Biochemist: The target is a putative bacterial transcriptional regulator, or possibly one domain of it: MNHPKGRWRAEMPKRRDTVEQDNDDKPVAAERLIFAKNFRKARIAAKLSQRDVRDKTGFAQSWVSEIETGKMAITIDNMAKLAHCVDVPLWQLLVPS

The starting binder is a nanobody, numbered sequentially along its chain: EVQLVESGGGLVQAGESLRLSCAASGSVSGISRAGWYRQPPGKQREGVAAINYYDDIDYAESVKGRFAISKANAKNTVYLQMNSLRPEDTAVYYCKVRVIFSAYWGQGTQVTVSS

A model of the two together, with the target as the first chain:
Amino acid sequence: MNHPKGRWRAEMPKRRDTVEQDNDDKPVAAERLIFAKNFRKARIAAKLSQRDVRDKTGFAQSWVSEIETGKMAITIDNMAKLAHCVDVPLWQLLVPS
Amino acid sequence: EVQLVESGGGLVQAGESLRLSCAASGSVSGISRAGWYRQPPGKQREGVAAINYYDDIDYAESVKGRFAISKANAKNTVYLQMNSLRPEDTAVYYCKVRVIFSAYWGQGTQVTVSS
Repeated sequence: MNHPKGRWRAEMPKRRDTVEQDNDDKPVAAERLIFAKNFRKARIAAKLSQRDVRDKTGFAQSWVSEIETGKMAITIDNMAKLAHCVDVPLWQLLVPS
Repeated sequence: EVQLVESGGGLVQAGESLRLSCAASGSVSGISRAGWYRQPPGKQREGVAAINYYDDIDYAESVKGRFAISKANAKNTVYLQMNSLRPEDTAVYYCKVRVIFSAYWGQGTQVTVSS
């Protein structure tokens, strides 16, 4: 279940509260959690810190952290930017382990 | 597991060419980034060239215009064409291959360029 925002940004998401306690009742797509785990693993294999990802992409380190825990919704365009950052096509980050 | 087989090193005279190959086999789902490093005698290992999944290429300044990196995805193989070789290119050359979650090093191949 995606929570579309009106206009999303490539550099910095404005929200970090999609897991605010109450909204925990809403289902989370399995693909969000698969992506979060796989991106973290690929980033570590690339020897990149979350701050290195910020420096390469412009995404805030805290946002990268929330994406890697699966706590925050992410657009497909931003997933593609993260995949590029770790040198893989997006589809590879969506394959369950 | 991924195994790397390096080939193409040897002894050549200055101005000649060599082509290094690094073939990845085993559980290879796709190469995210591959490249070559070298260790000259008595010096630290240094990066030479790298290519990623998107065909973005990086070269060390000392080899730009003389060396060319390429890949054949169907063979999971990366190549380094080394032209206009100089004695200072003498080194052990190492292949490094990263797949999505792991990185692997080759055993190294000697390149010796005599003047």

Structural biologist: All structures and binding effects here are computed estimates that still need experimental confirmation.

Biochemist: Tell me whether glycine in place of the binder's Ser29, with glutamate in place of Ile100, affects binding.

Structural biologist: It seems to: predicted binding weakens sharply. Ser29 in CDR1 only grazes the target's Gln92, while Ile100 in CDR3 rests against Val88, Gln92 and Leu93. The variant cannot be placed reliably on the target. A charge on that largely hydrophobic patch is a plausible cause, though the substitutions come together.

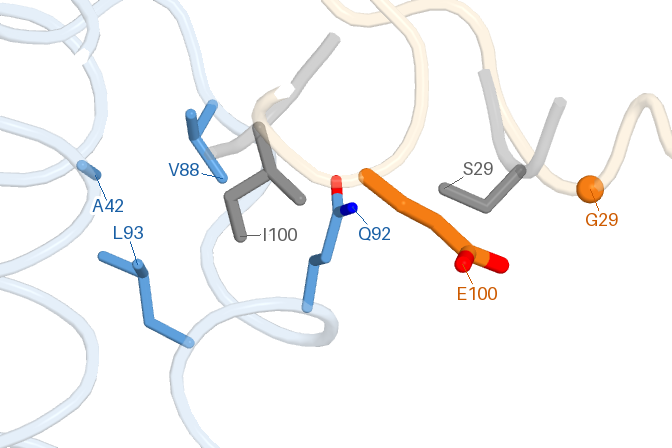
Glutamate at 100 and glycine at 29 near target Val88, Gln92 and Leu93, with old side chains gray, new ones orange and target residues blue. These views use one predicted model apiece and draw its polar contacts as dashes; the description keeps to bonds found in a majority of the models.

Biochemist: Does the variant with glycine in place of Asp55 bind more tightly than the current lead, our starting design?

Structural biologist: No, predicted binding is weaker. Neither residue at this CDR2 position keeps steady contact with the target, and the binder's Arg33 even gains a salt bridge to the target's Asp87. The contacts don't explain the loss; glycine may loosen the loop.

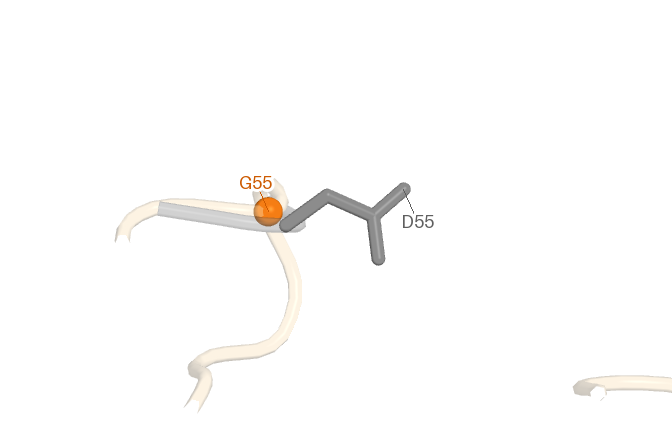
Glycine in place of Asp55, with no target residue close enough to draw.

Biochemist: Is aspartate in place of Ile100 an improvement?

Structural biologist: No, it's a large step backward in the predictions. Isoleucine's fit against the target's Val88, Gln92 and Leu93 gives way to an uncertain binding mode. This substitution stands alone, and suggests that the patch dislikes a carboxylate, which is costly to strip of water.

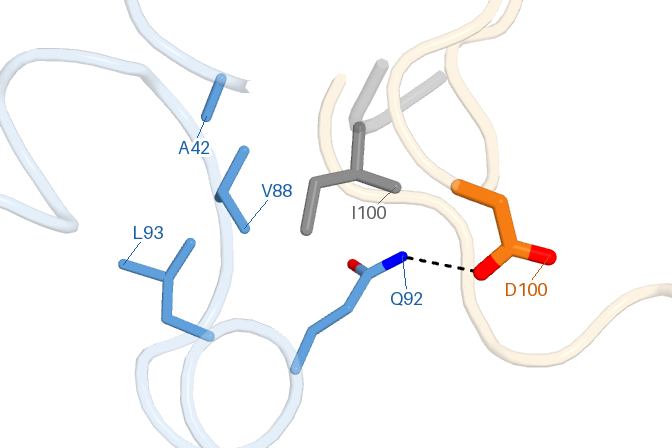
Aspartate in place of Ile100, near target Val88, Gln92 and Leu93.

Biochemist: How would phenylalanine in place of Tyr54, with asparagine in place of Ser102, change the interaction?

Structural biologist: It is predicted to strengthen it, and this pair becomes the current lead. Tyr54 in CDR2 lies against the target's His84, Asp87 and Val88, and hydrogen-bonds to the Val88 backbone. Phenylalanine gives up that bond, keeps the packing and adds Pro89. Position 102 in CDR3 only brushes the target's Ala45 either way.

Elsewhere, the binder's Arg33 now packs and forms a salt bridge with Asp87, and its Asp56 hydrogen-bonds to His84. The ring may settle better without its hydroxyl, but this pair alone cannot assign credit.

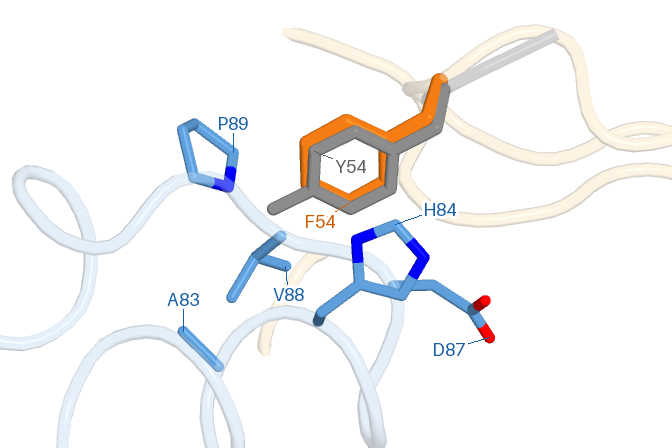
Phenylalanine in place of Tyr54, near target His84, Asp87, Val88 and Pro89.

Biochemist: Does serine in place of Arg33, with tyrosine in place of Phe54, lose or gain affinity?

Structural biologist: It loses a great deal of predicted affinity, and no dependable pose emerges. Serine cannot reproduce the salt bridge from Arg33 in CDR1 to the target's Asp87, and tyrosine returns a hydroxyl to the ring beside Val88. Either could contribute.

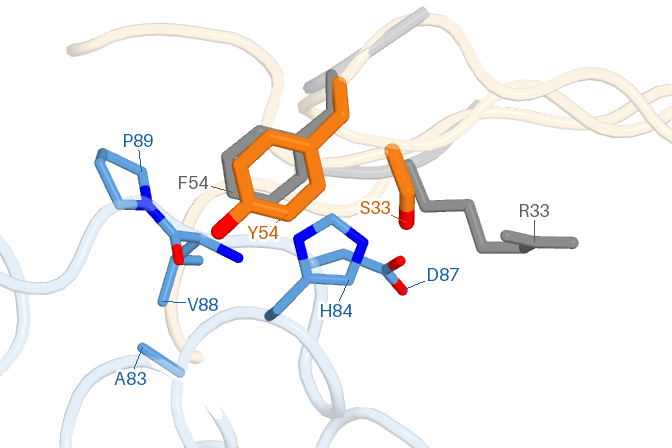
Serine at 33 and tyrosine at 54, laid onto the earlier design's pose near target His84, Asp87 and Val88.

Biochemist: Tell me whether histidine in place of Tyr53, with leucine in place of Phe101, affects binding.

Structural biologist: It seems to: modelled binding weakens greatly. Tyr53 in CDR2 leans on the target's Pro89, and Phe101 in CDR3 covers Asn38, Lys41 and Ala42 on a target helix. The variant has no well-defined placement. Both replacements are smaller and may cover less surface, but their effects can't be separated.

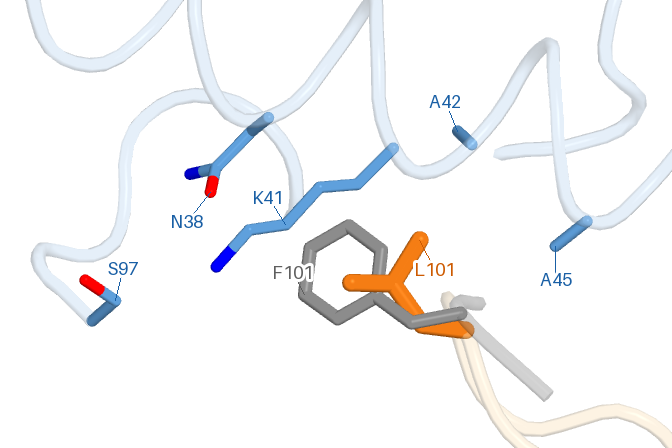
Leucine in place of Phe101, near target Asn38, Lys41, Ala42 and Ala45.

Biochemist: With only tyrosine in place of Phe54, does the binder hold more tightly than the current lead?

Structural biologist: No, predicted binding is much weaker. Tyrosine regains the hydrogen bond to the target's Val88 backbone and still meets His84, Asp87 and Val88, but loses Pro89. Since Asn102 stays, this isolates the benefit of phenylalanine. Perhaps the hydrogen bond doesn't repay the cost of taking the hydroxyl out of water.

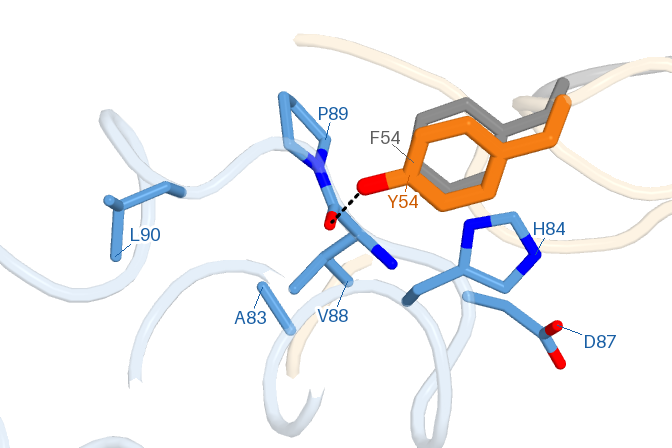
Tyrosine in place of Phe54, near target His84, Asp87, Val88 and Pro89.

Biochemist: Is tyrosine in place of Ala103 an improvement?

Structural biologist: No, it's a predicted step backward. Ala103 in CDR3 has no lasting contact, whereas tyrosine presses on the target's Ala45 and hydrogen-bonds to its backbone. Meanwhile, the binder's Ile100 loses its packing with Val88 and Leu93. The new contact may shift the loop at the expense of more valuable ones.

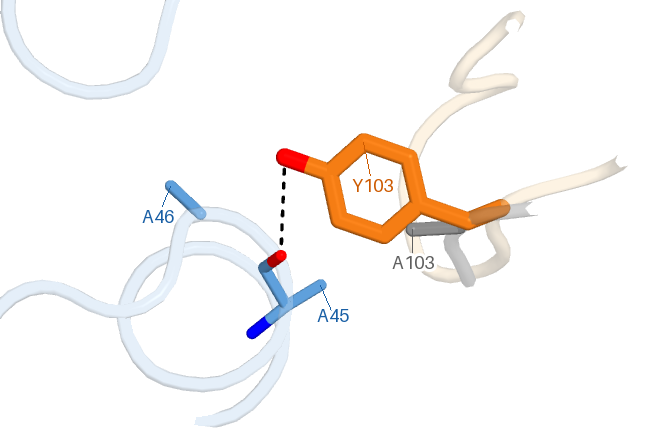
Tyrosine in place of Ala103, near target Ala45 and Ala46.

Biochemist: How would glutamate in place of Ser32 change the interaction?

Structural biologist: It is expected to weaken it severely. Ser32 in CDR1 sits against the target's Asp87, and with glutamate the complex is no longer predicted with any certainty. A longer, negative side chain probably crowds and repels that aspartate.

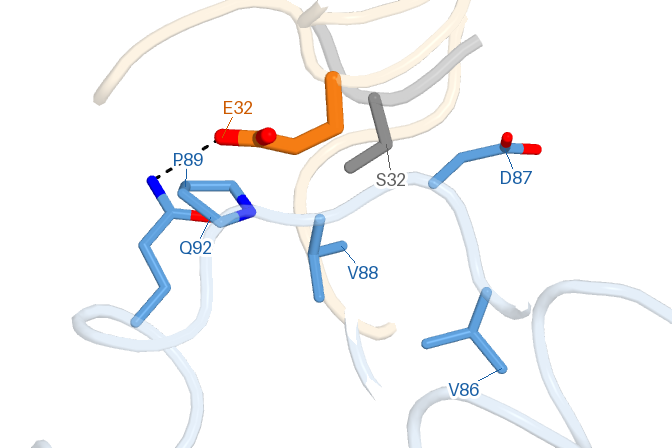
Glutamate in place of Ser32, near target Val86, Asp87 and Val88.

Biochemist: Does tyrosine in place of Ser32, with isoleucine in place of Arg98, lose or gain affinity?

Structural biologist: It loses heavily in predicted affinity, with no trustworthy pose. Arg98 in CDR3 lies along the target's Ala45 and Ala46, hydrogen-bonds to the Val86 backbone and forms a salt bridge with Asp87. Isoleucine's side chain can make neither polar interaction, and tyrosine adds bulk where serine meets Asp87. Both may matter.

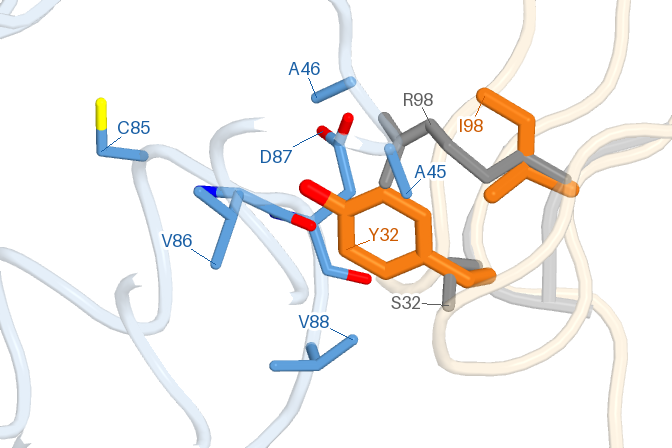
Tyrosine at 32 and isoleucine at 98, laid onto the earlier design's pose near target Ala46, Val86 and Asp87.

Biochemist: Tell me whether alanine in place of Ser32 affects binding.

Structural biologist: It seems to: predicted binding improves, so Ala32 joins Phe54 and Asn102 in the current lead. Alanine nestles against the target's Asp87 as serine does, while the binder's Arg33 loses its salt bridge there. The contacts don't account for the gain, though a methyl group may suit a close fit better than a hydroxyl with no steady partner on the target.

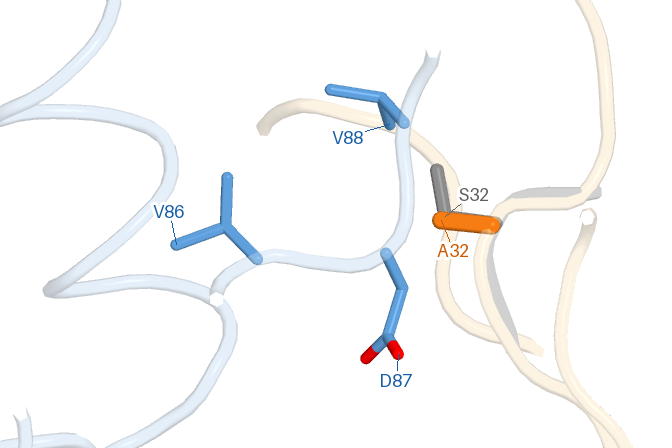
Alanine in place of Ser32, near target Val86, Asp87 and Val88.

Biochemist: Does the variant with tyrosine in place of Phe101 bind more tightly?

Structural biologist: No, computed binding is far weaker. Phenylalanine lies on the target's Asn38, Lys41 and Ala42, but adding just a hydroxyl leaves the docking unresolved. The site may lack room or a partner for it.

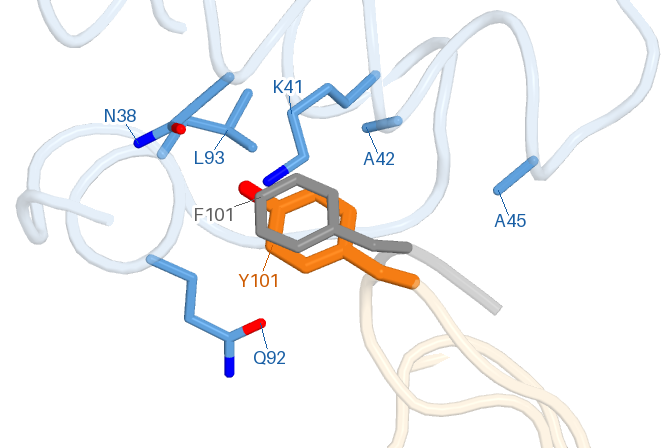
Tyrosine in place of Phe101, near target Asn38, Lys41 and Ala42.

Biochemist: Is asparagine in place of Phe101 an improvement?

Structural biologist: No, it's a big predicted step backward, again without a credible placement. A small amide probably cannot replace the ring's broad contact with that helix. Although the target's Asn38 and Lys41 have polar tips, the surface they form with Ala42 seems to prefer a nonpolar partner.

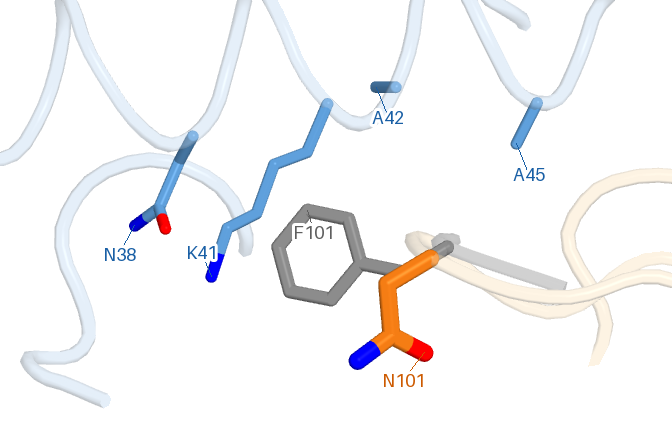
Asparagine in place of Phe101, near target Asn38, Lys41 and Ala42.

Biochemist: How would tyrosine in place of Arg98 change the interaction?

Structural biologist: It would weaken it markedly in the predictions, leaving the binder's position in doubt. Arginine's flexible chain packs with the target's Ala45, Ala46 and Asp87, while its charged tip engages Asp87 and the Val86 backbone. A rigid, neutral ring is unlikely to do both jobs.

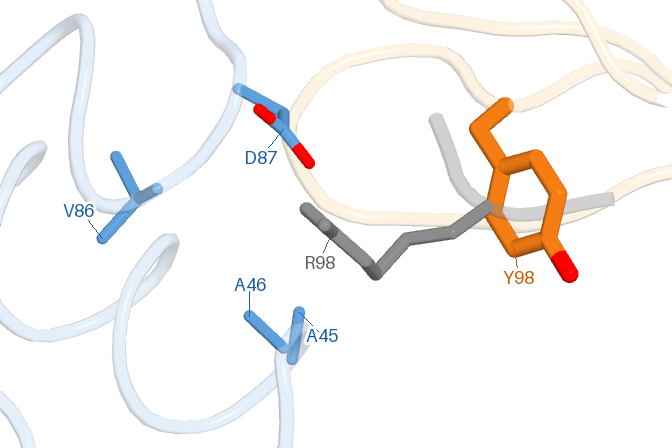
Tyrosine in place of Arg98, near target Ala45, Ala46, Val86 and Asp87.

Biochemist: Does asparagine in place of Ala32, with leucine in place of Phe101, lose or gain affinity?

Structural biologist: It loses much of its predicted affinity. Where alanine simply packs, asparagine hydrogen-bonds to the target's Asp87 backbone and Gln92. Leucine keeps Lys41 and Ala42 but trades Asn38 for Ala45. The binder's Arg33 recovers its salt bridge, yet Arg98 stops packing against Asp87, and Ile100 slips off Val88 and Gln92. The added polar contacts apparently don't offset the lost packing, whichever substitution causes it.

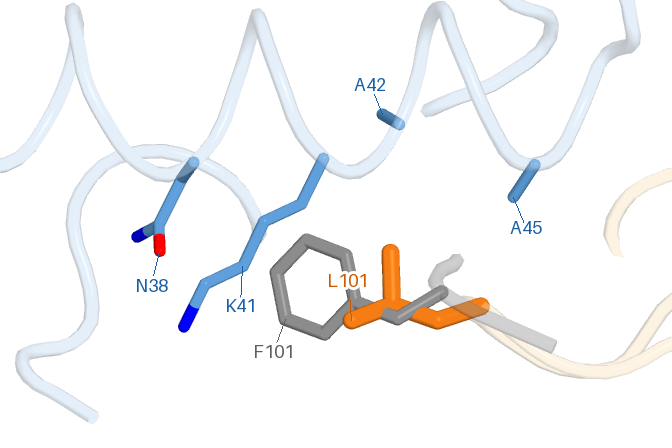
Leucine in place of Phe101, near target Asn38, Lys41, Ala42 and Ala45.

Biochemist: Tell me whether leucine in place of Phe54, with threonine in place of Ile100, affects binding.

Structural biologist: It seems to: predicted binding drops steeply, and no convincing arrangement remains. Both original residues touch the target's Val88, with Phe54 also on His84 and Asp87, and Ile100 on Gln92 and Leu93. Shrinking both probably removes too much nonpolar surface, though neither is isolated here.

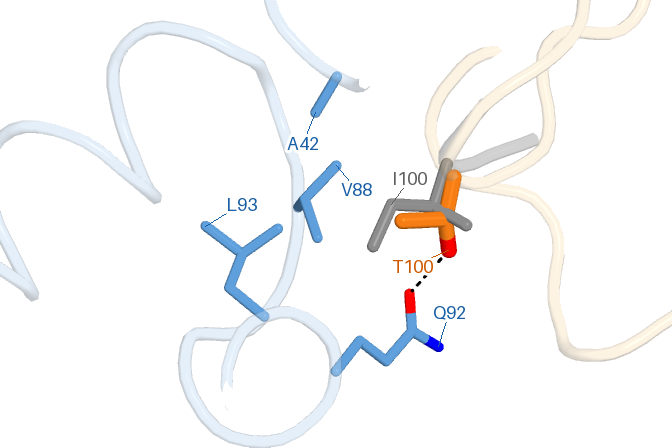
Threonine in place of Ile100, near target Val88, Gln92 and Leu93.

Biochemist: With threonine in place of Ala32 and valine in place of Ile100, is binding tighter?

Structural biologist: No, it's predicted to be weaker. Position 32 moves its contact from the target's Asp87 to Val88. Valine only skims Ala45, Val88 and Gln92, and loses Leu93, while the binder's Arg33 regains its salt bridge. Valine may be too short for this patch, but threonine could share the responsibility.

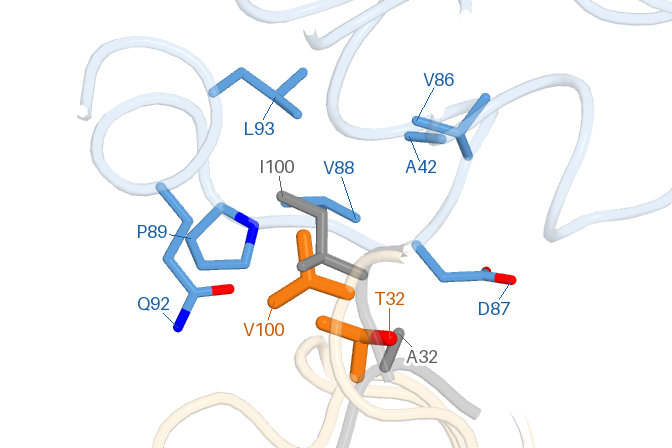
Threonine at 32 and valine at 100, near target Asp87, Val88, Gln92 and Leu93.

Biochemist: Is threonine in place of Phe54 an improvement?

Structural biologist: No, it's a major step backward in modelled binding. Threonine keeps none of the ring's steady contacts with the target's His84, Asp87 and Val88. The binder's Tyr53 picks up Asp87 and Val88, and Arg33 forms its salt bridge, but both Arg33 and Arg98 lose their packing with Asp87. That rearrangement seems a poor replacement for the ring.

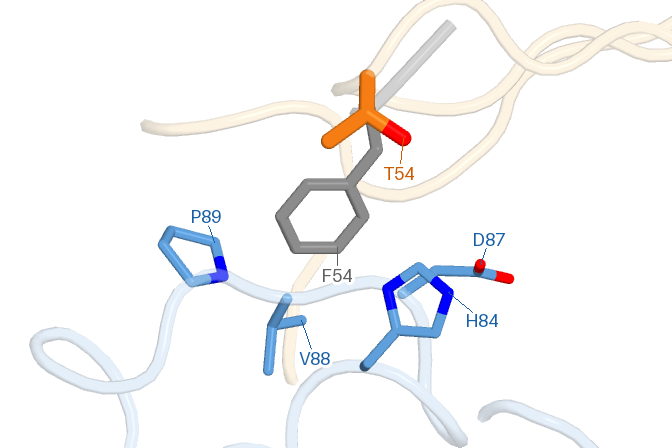
Threonine in place of Phe54, near target His84, Asp87, Val88 and Pro89.

Biochemist: Which design comes out best overall?

Structural biologist: The one with alanine in place of Ser32, phenylalanine in place of Tyr54 and asparagine in place of Ser102. It is predicted to bind far better than the start, with moderate confidence in its interface. Its sequence is: EVQLVESGGGLVQAGESLRLSCAASGSVSGIARAGWYRQPPGKQREGVAAINYFDDIDYAESVKGRFAISKANAKNTVYLQMNSLRPEDTAVYYCKVRVIFNAYWGQGTQVTVSS

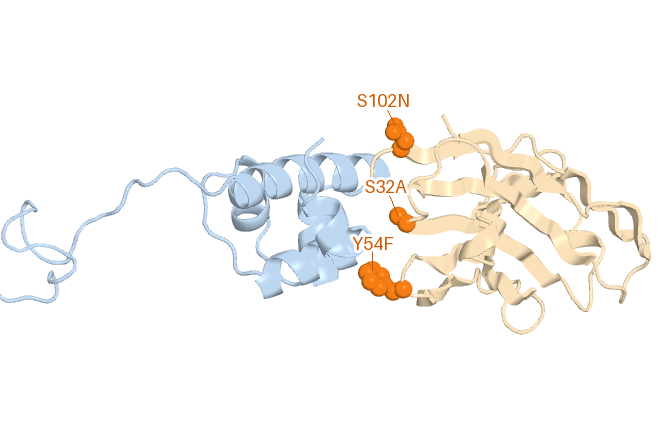
The whole final complex, with the target pale blue, the binder pale orange and side chains that differ from the start as orange spheres.

Biochemist: What does this target want from a binder?

Structural biologist: The predictions favor close packing around the target's Asp87–Pro89 loop and the neighboring helices. On the binder, they favor arginine at 98 for Asp87 and the Val86 backbone, and small, nonpolar alanine at 32 beside Asp87. They also favor phenylalanine at 54 against His84, Asp87 and Val88, isoleucine at 100 against Val88, Gln92 and Leu93, and phenylalanine at 101 against Asn38, Lys41 and Ala42.

The binder's Arg33 and Asn52 also meet Asp87, Tyr53 meets Pro89, and Asp56 meets His84, though none is tested alone. Asn102 has no demonstrated benefit of its own.

The predictions argue against acidic residues at 32 or 100, hydroxyls on the rings at 54 or 101, small polar replacements for those rings, glycine at 55 and tyrosine at 103. An extra hydrogen bond or salt bridge is no assurance of better predicted binding, especially when existing packing is lost.